The target is a YueI family protein from a Peptococcaceae bacterium, or possibly one domain of it: MSNDWEKERLKNFAAKSELEQTIAVGIHGTPELKYEEKRRHLGEFRERVLKLLTKGQVMENKIYQEIVEALQDQRATKMLIHGDIAYRFRSKYQKIANELKKPYTIVHDPELKGDVGLVIASDQAVDVEDIYI

The starting design is a helical minibinder of 73 residues: MEELRRRLKAAIRRLQRNLPFLPKRRAKYFIKKLRGFLKKIERIREKDPQEAKEVIQGARAALAEVARELAAQ

Predicted structure:
Amino acid sequence: MSNDWEKERLKNFAAKSELEQTIAVGIHGTPELKYEEKRRHLGEFRERVLKLLTKGQVMENKIYQEIVEALQDQRATKMLIHGDIAYRFRSKYQKIANELKKPYTIVHDPELKGDVGLVIASDQAVDVEDIYI
Amino acid sequence: MEELRRRLKAAIRRLQRNLPFLPKRRAKYFIKKLRGFLKKIERIREKDPQEAKEVIQGARAALAEVARELAAQ
Repeated sequence: MSNDWEKERLKNFAAKSELEQTIAVGIHGTPELKYEEKRRHLGEFRERVLKLLTKGQVMENKIYQEIVEALQDQRATKMLIHGDIAYRFRSKYQKIANELKKPYTIVHDPELKGDVGLVIASDQAVDVEDIYI
Repeated sequence: MEELRRRLKAAIRRLQRNLPFLPKRRAKYFIKKLRGFLKKIERIREKDPQEAKEVIQGARAALAEVARELAAQ
């Protein structure tokens, strides 16, 4: 997903009234904090993440059962995979997502940061505290 | 694959020549994205046709985005 939409949201946030901005910050943090957070979670809001793997964990010759369980969760709506991970490493998770009828996206975004390689996410806040394995 | 590589390089050069006439953050973002695909193309192994398919598809989508960006100027 392109970060241009997030930068446009920053502009729209600045156009809001002071009251609206205060409420938004109180609930979700500042837009800049959300932008940096999303860069670390393959473009997804941290509160929507059910479980994640680091790039190194995706590249291991095994399947983390916690990811299969996260994909089976009714709240899981998508899987995101870092575009720098070669197909030979990510294919095992893509096949599982397909079998479970969950869509996945390969994220080719040069502004991503951190070591996250795969994210299972909801389209709503789930506020899971322990998203690392 | 050579034609895609040429198209990526040509799009980068066009963005660079048009930097003064484009929103700079968007132009630099696309240049970096296209360079990323050039790097991924160099990493494609001949025995991995699915990786090639996905990189080609992603690169073509990025070129289409760049074409729309340049046409809007």

The site spans two stretches of the target. One runs from the loop residues G83, D84, I85 and A86 into a helix carrying Y87 and R90. The other leads from I106, on a strand, into a loop of H108, D109, P110 and E111.

All structures and binding effects described here are computed, and none is measured. The starting design, which the model cannot dock with confidence, is the first running best.

Q: What does K33R/E54W do to the starting design?

A: The modelled interaction gets weaker. The pair keeps a positive charge on binder helix 2 and trades an acid on helix 3 for a bulky aromatic. Neither design settles into a reliable pose, so the loss cannot be traced to a contact or to either change alone.

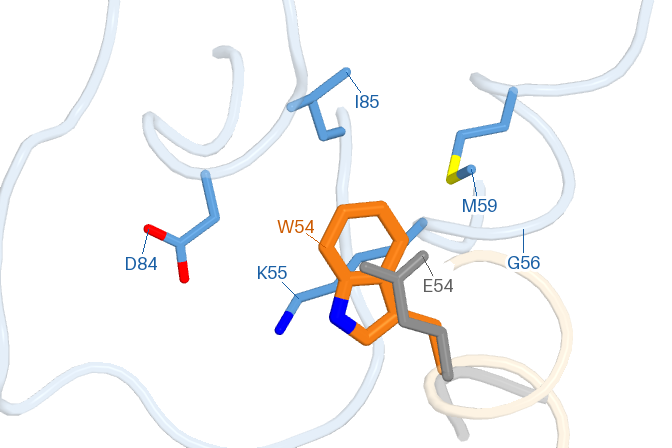
E54W near target K55, G56, M59, D84 and I85, with the old binder laid onto the new pose, the old side chain gray, the new one orange and target residues blue. The close-ups each come from a single predicted structure, whose polar contacts are dashed; the text follows the consensus of the predictions, so the two can differ.

Q: How does Y29K fare?

A: It is predicted to be damaging. Binder helix 2 gives up a broad aromatic ring for another flexible, positive side chain. That may remove a useful packing surface, though the binder's placement stays too uncertain to tell.

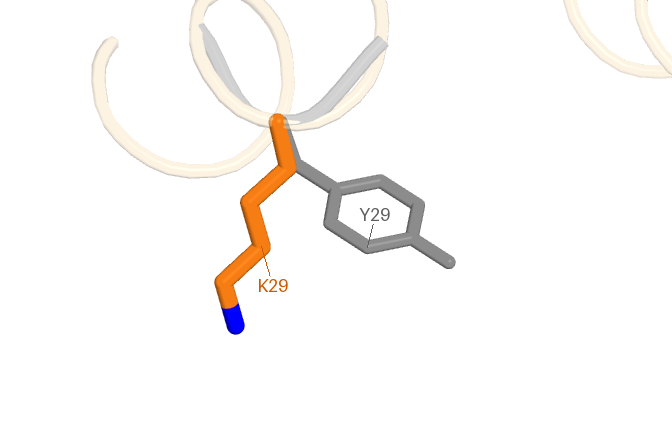
Y29K, with the old binder laid onto the new pose and no target residue close enough to draw.

Q: And L34A, further along the same helix?

A: The predicted effect is negative. Leucines often hold helical bundles together, so trimming this one might loosen the binder's own core. There are no dependable target contacts to explain the result.

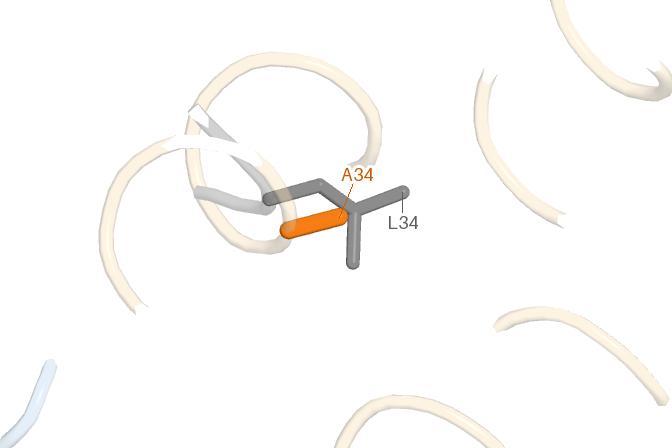
L34A, with no target residue close enough to draw.

Q: What comes of D48E/Q50M?

A: The pair is predicted to be tolerated, with about the same outcome as the start, which remains the running best. A pose does emerge: binder E48, in a loop, grazes target R88, while M50 on helix 3 lies against target Y87. Methionine is a natural partner for an aromatic ring, but these contacts bring no clear gain.

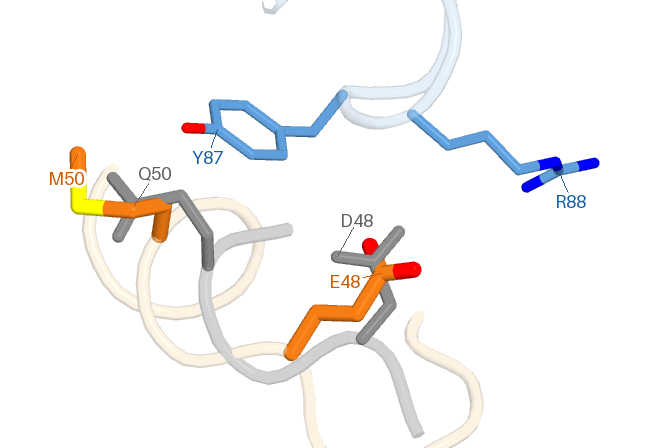
D48E/Q50M with target Y87 and R88.

Q: What about Q50E by itself?

A: The modelled interaction is essentially unchanged, and the change is not kept. Binder E50 rests on target Y87, as methionine did. Since both a greasy and a charged side chain fit, this contact seems to be fairly undemanding.

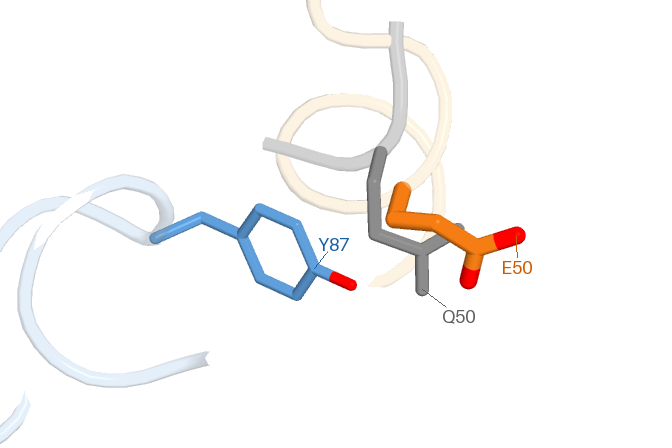
Q50E with target Y87.

Q: Where does D48F/E54R lead?

A: This round is expected to reduce affinity. The binder loses acids from the loop and helix 3, making an already basic protein more positive. With no trustworthy pose, neither the charge shift nor the new aromatic can be singled out.

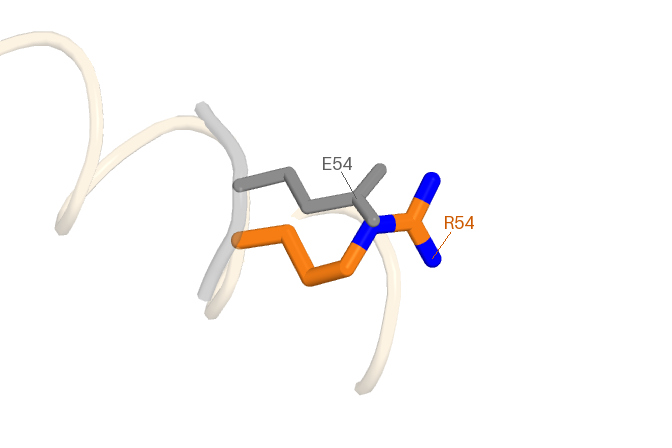
E54R, with the old binder laid onto the new pose and no target residue close enough to draw.

Q: How does Q50Y compare?

A: The modelled interaction gets weaker. Tyrosine could in principle stack against target Y87, but the pose is uncertain. Perhaps binder position 50 accommodates flexible chains such as methionine and glutamate more easily than a rigid ring.

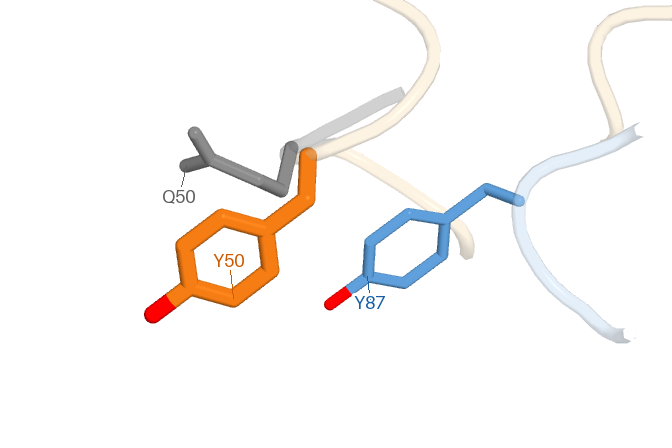
Q50Y near target Y87, with the old binder laid onto the new pose.

Q: What happens with F37I?

A: The change is predicted to be damaging. This spot on binder helix 2 stays hydrophobic, but a flat ring becomes a shorter, branched side chain less suited to helices. Shape may therefore matter here, although no reliable contacts confirm it.

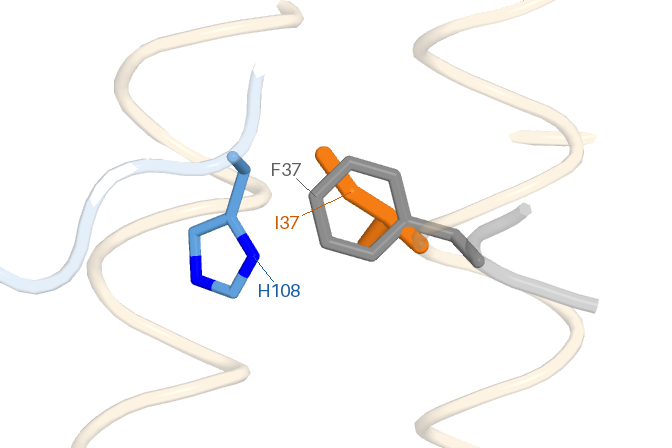
F37I with target H108.

Q: What is the effect of K33R/I44G?

A: The predicted effect is negative, and the binder still has no settled position. Glycine removes a hydrophobic side chain from helix 2 and makes the backbone more flexible. That is a plausible cost, but K33R could contribute too.

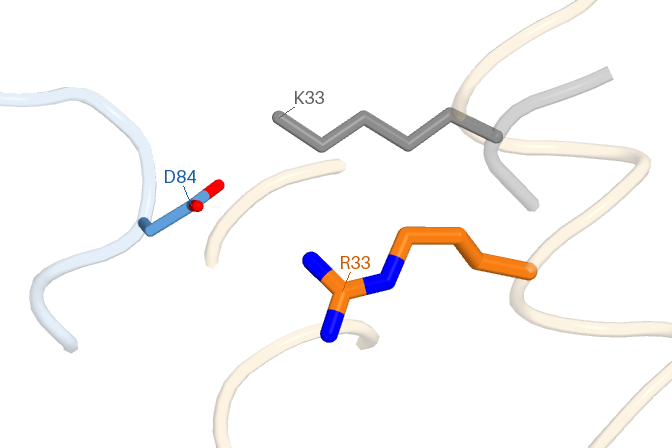
K33R near target D84, with the old binder laid onto the new pose.

Q: How does the binder respond to K40A?

A: Affinity is expected to fall. Alanine suits helix 2 well, but it has neither the reach nor the charge of lysine. The lost side chain may matter at a site with several acids, though neither design gives a pose firm enough to show this.

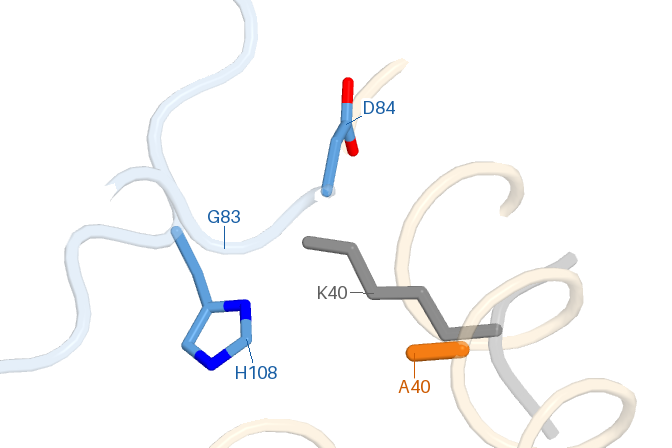
K40A with target G83, D84 and H108.

Q: What does K32A/K33R bring?

A: The modelled interaction gets weaker, again without a reliable pose. Binder helix 2 loses one lysine and swaps its neighbor for arginine. Every design containing K33R has fared worse in the predictions, but each carries a second change, so the arginine's role is unresolved.

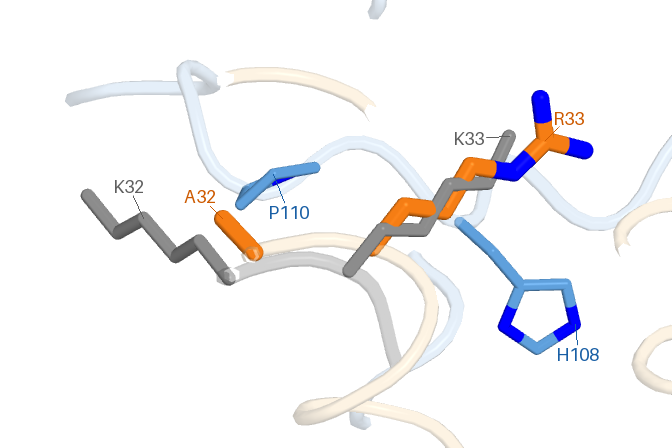
K32A/K33R with target H108 and P110.

Q: What follows from R14E/G36L?

A: The pair is predicted to be advantageous and becomes the running best. The binder now docks in a defined way, with L36 on helix 2 packed against target H108 and P110. Leucine offers those rings a nonpolar surface that glycine lacks, and it favors a helix.

Binder E14, on helix 1, makes no lasting contact with the target. L36 is thus the likelier source of the gain, but the two changes are not tested separately.

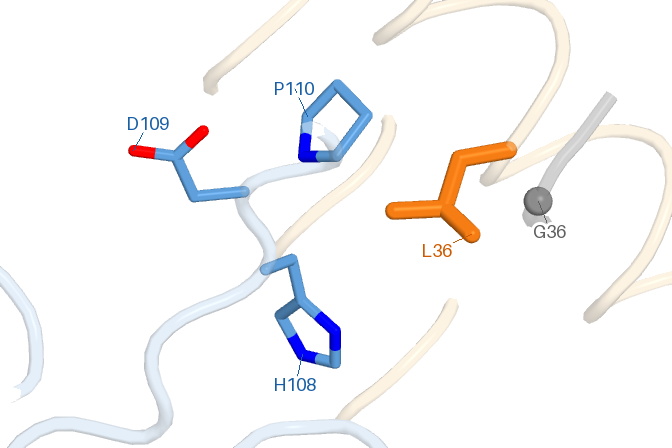
G36L with target H108, D109 and P110.

Q: With that pair in place, what does E51D do?

A: The modelled interaction gets much stronger, and the change is carried forward. On binder helix 3, E51 already touches target Y87, hydrogen bonds to its backbone and forms a salt bridge with R90. D51 keeps all of this and also packs against A86.

Aspartate carries the same charge on a chain one carbon shorter. It may allow a snugger fit where the target's loop enters its helix, though the added contact looks modest for so large a predicted gain.

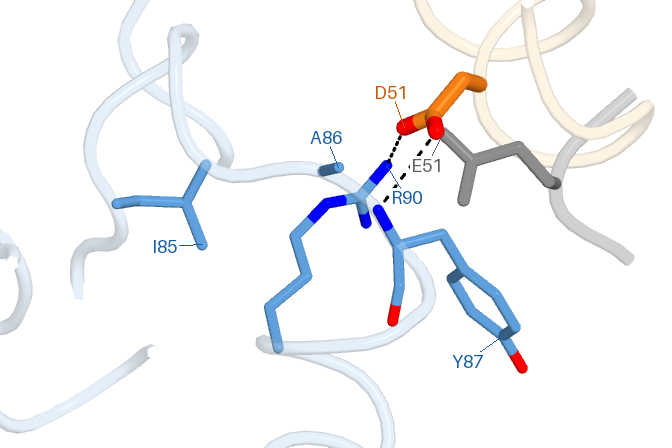
E51D with target I85, A86, Y87 and R90.

Q: How does Q50E behave in this background?

A: It is predicted to be tolerated, without a clear benefit, so the running best keeps Q50. Binder glutamine and glutamate both lean on target Y87. Their similar shapes probably account for the contact, with the charge adding little.

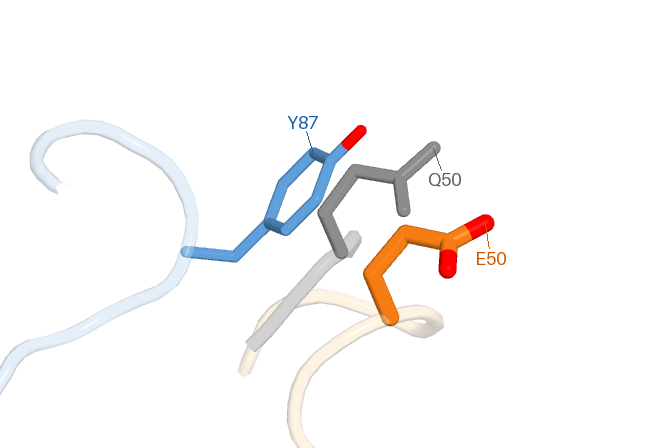
Q50E with target Y87.

Q: What does G58A do?

A: It is expected to enhance affinity and joins the running best. Binder G58, on helix 3, has no persistent contact with the target, whereas the methyl group of A58 reaches H108. Binder E54 gains packing against the same histidine. Alanine plausibly fills a small gap while steadying the helix.

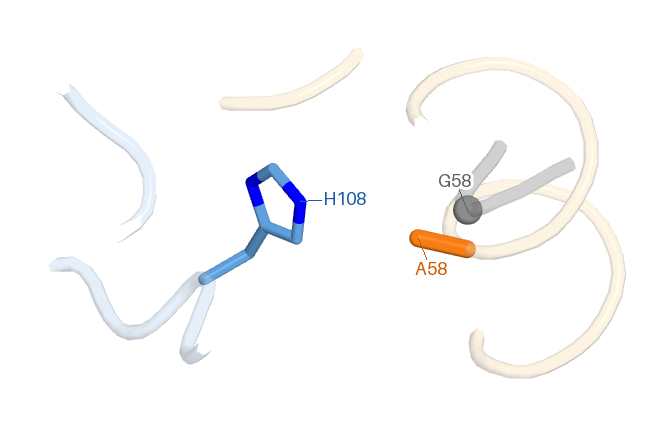
G58A with target H108.

Q: What happens when D51E is applied now?

A: The predicted effect is negative, so D51 stays. Binder E51 still touches target Y87 and bonds to its backbone, but the A86 packing and the R90 salt bridge disappear. Binder L36 also loses contact with target D109.

Glutamate did reach R90 in an earlier design, so it is capable of that bridge. The more likely explanation is that its extra length shifts how the binder sits.

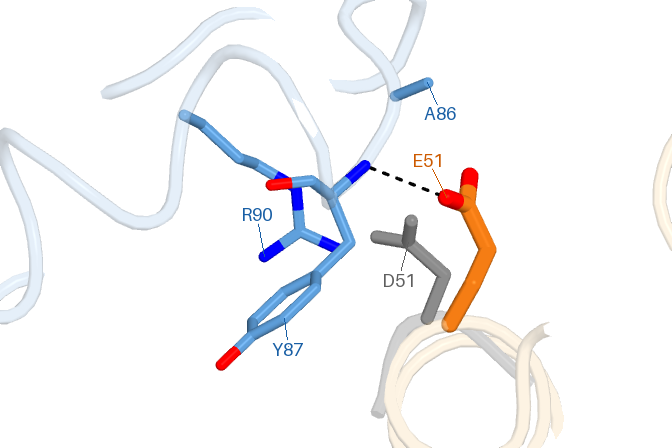
D51E near target A86, Y87 and R90, with the old binder laid onto the new pose.

Q: And what about L36P?

A: The modelled interaction gets far weaker, and the change is dropped. Binder L36 covers target H108, D109 and P110, but with proline the model can no longer place the binder confidently. Proline lacks both leucine's reach and the backbone NH that a helix needs, so it probably costs the packing and distorts helix 2 as well.

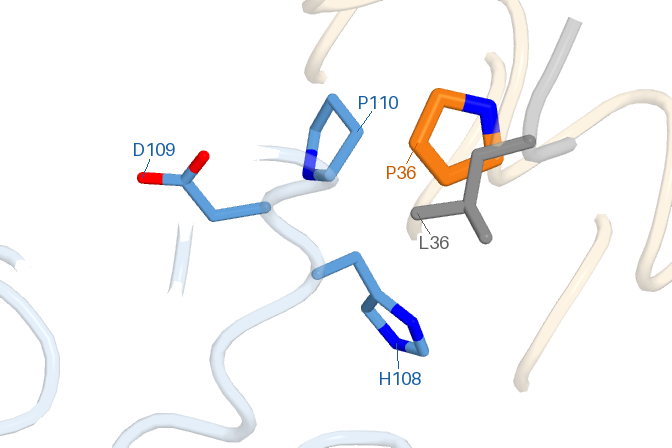
L36P near target H108, D109 and P110, with the variant laid onto the earlier design's pose.

The best design overall carries R14E/G36L/E51D/G58A. It has a confidently modelled interface and is predicted to bind far more strongly than the start: MEELRRRLKAAIRELQRNLPFLPKRRAKYFIKKLRLFLKKIERIREKDPQDAKEVIQAARAALAEVARELAAQ

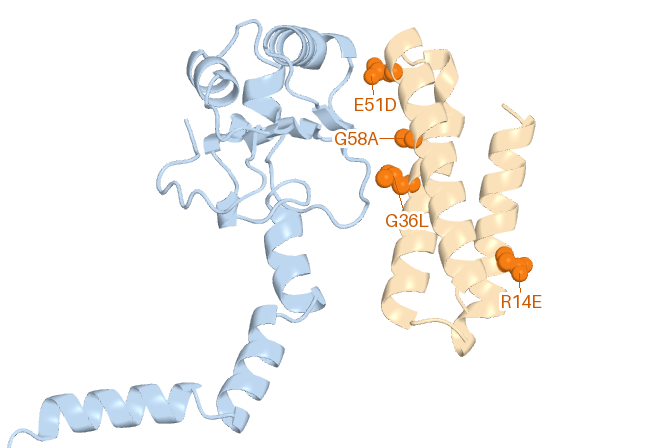
The whole final complex, with the target pale blue, the binder pale orange and the side chains that differ from the start as orange spheres.

So what does this target want? The predictions favor a binder that surrounds target H108 from two helices. Helix 2 supplies a hydrophobic L36, which extends over D109 and P110, and an aromatic F37. Helix 3 supplies a small A58 and an acidic E54, which hydrogen bonds to the histidine and also packs against target I106.

Around that center, the predictions favor lysines facing the target's acids. Binder K40 pairs with D84 and hydrogen bonds to H108 and the G83 backbone. Binder K32 pairs with E111, while the ring of Y29 lies along D109, P110 and E111, and both lysines at 32 and 33 touch P110. These contacts may explain some early losses, though those designs had no reliable poses.

At the other end of the site, the clearest preference is for a short acid at binder position 51, where aspartate engages target A86, the Y87 backbone and R90. Position 50 is more forgiving, accepting glutamine, glutamate or, in a paired change, methionine against Y87.

The predictions argue against proline at binder position 36, glycine at 58, the longer glutamate at 51 and tyrosine at 50. They also favor leaving Y29, L34, F37 and K40 in place, since replacing each one alone weakens the starting design's modelled interaction.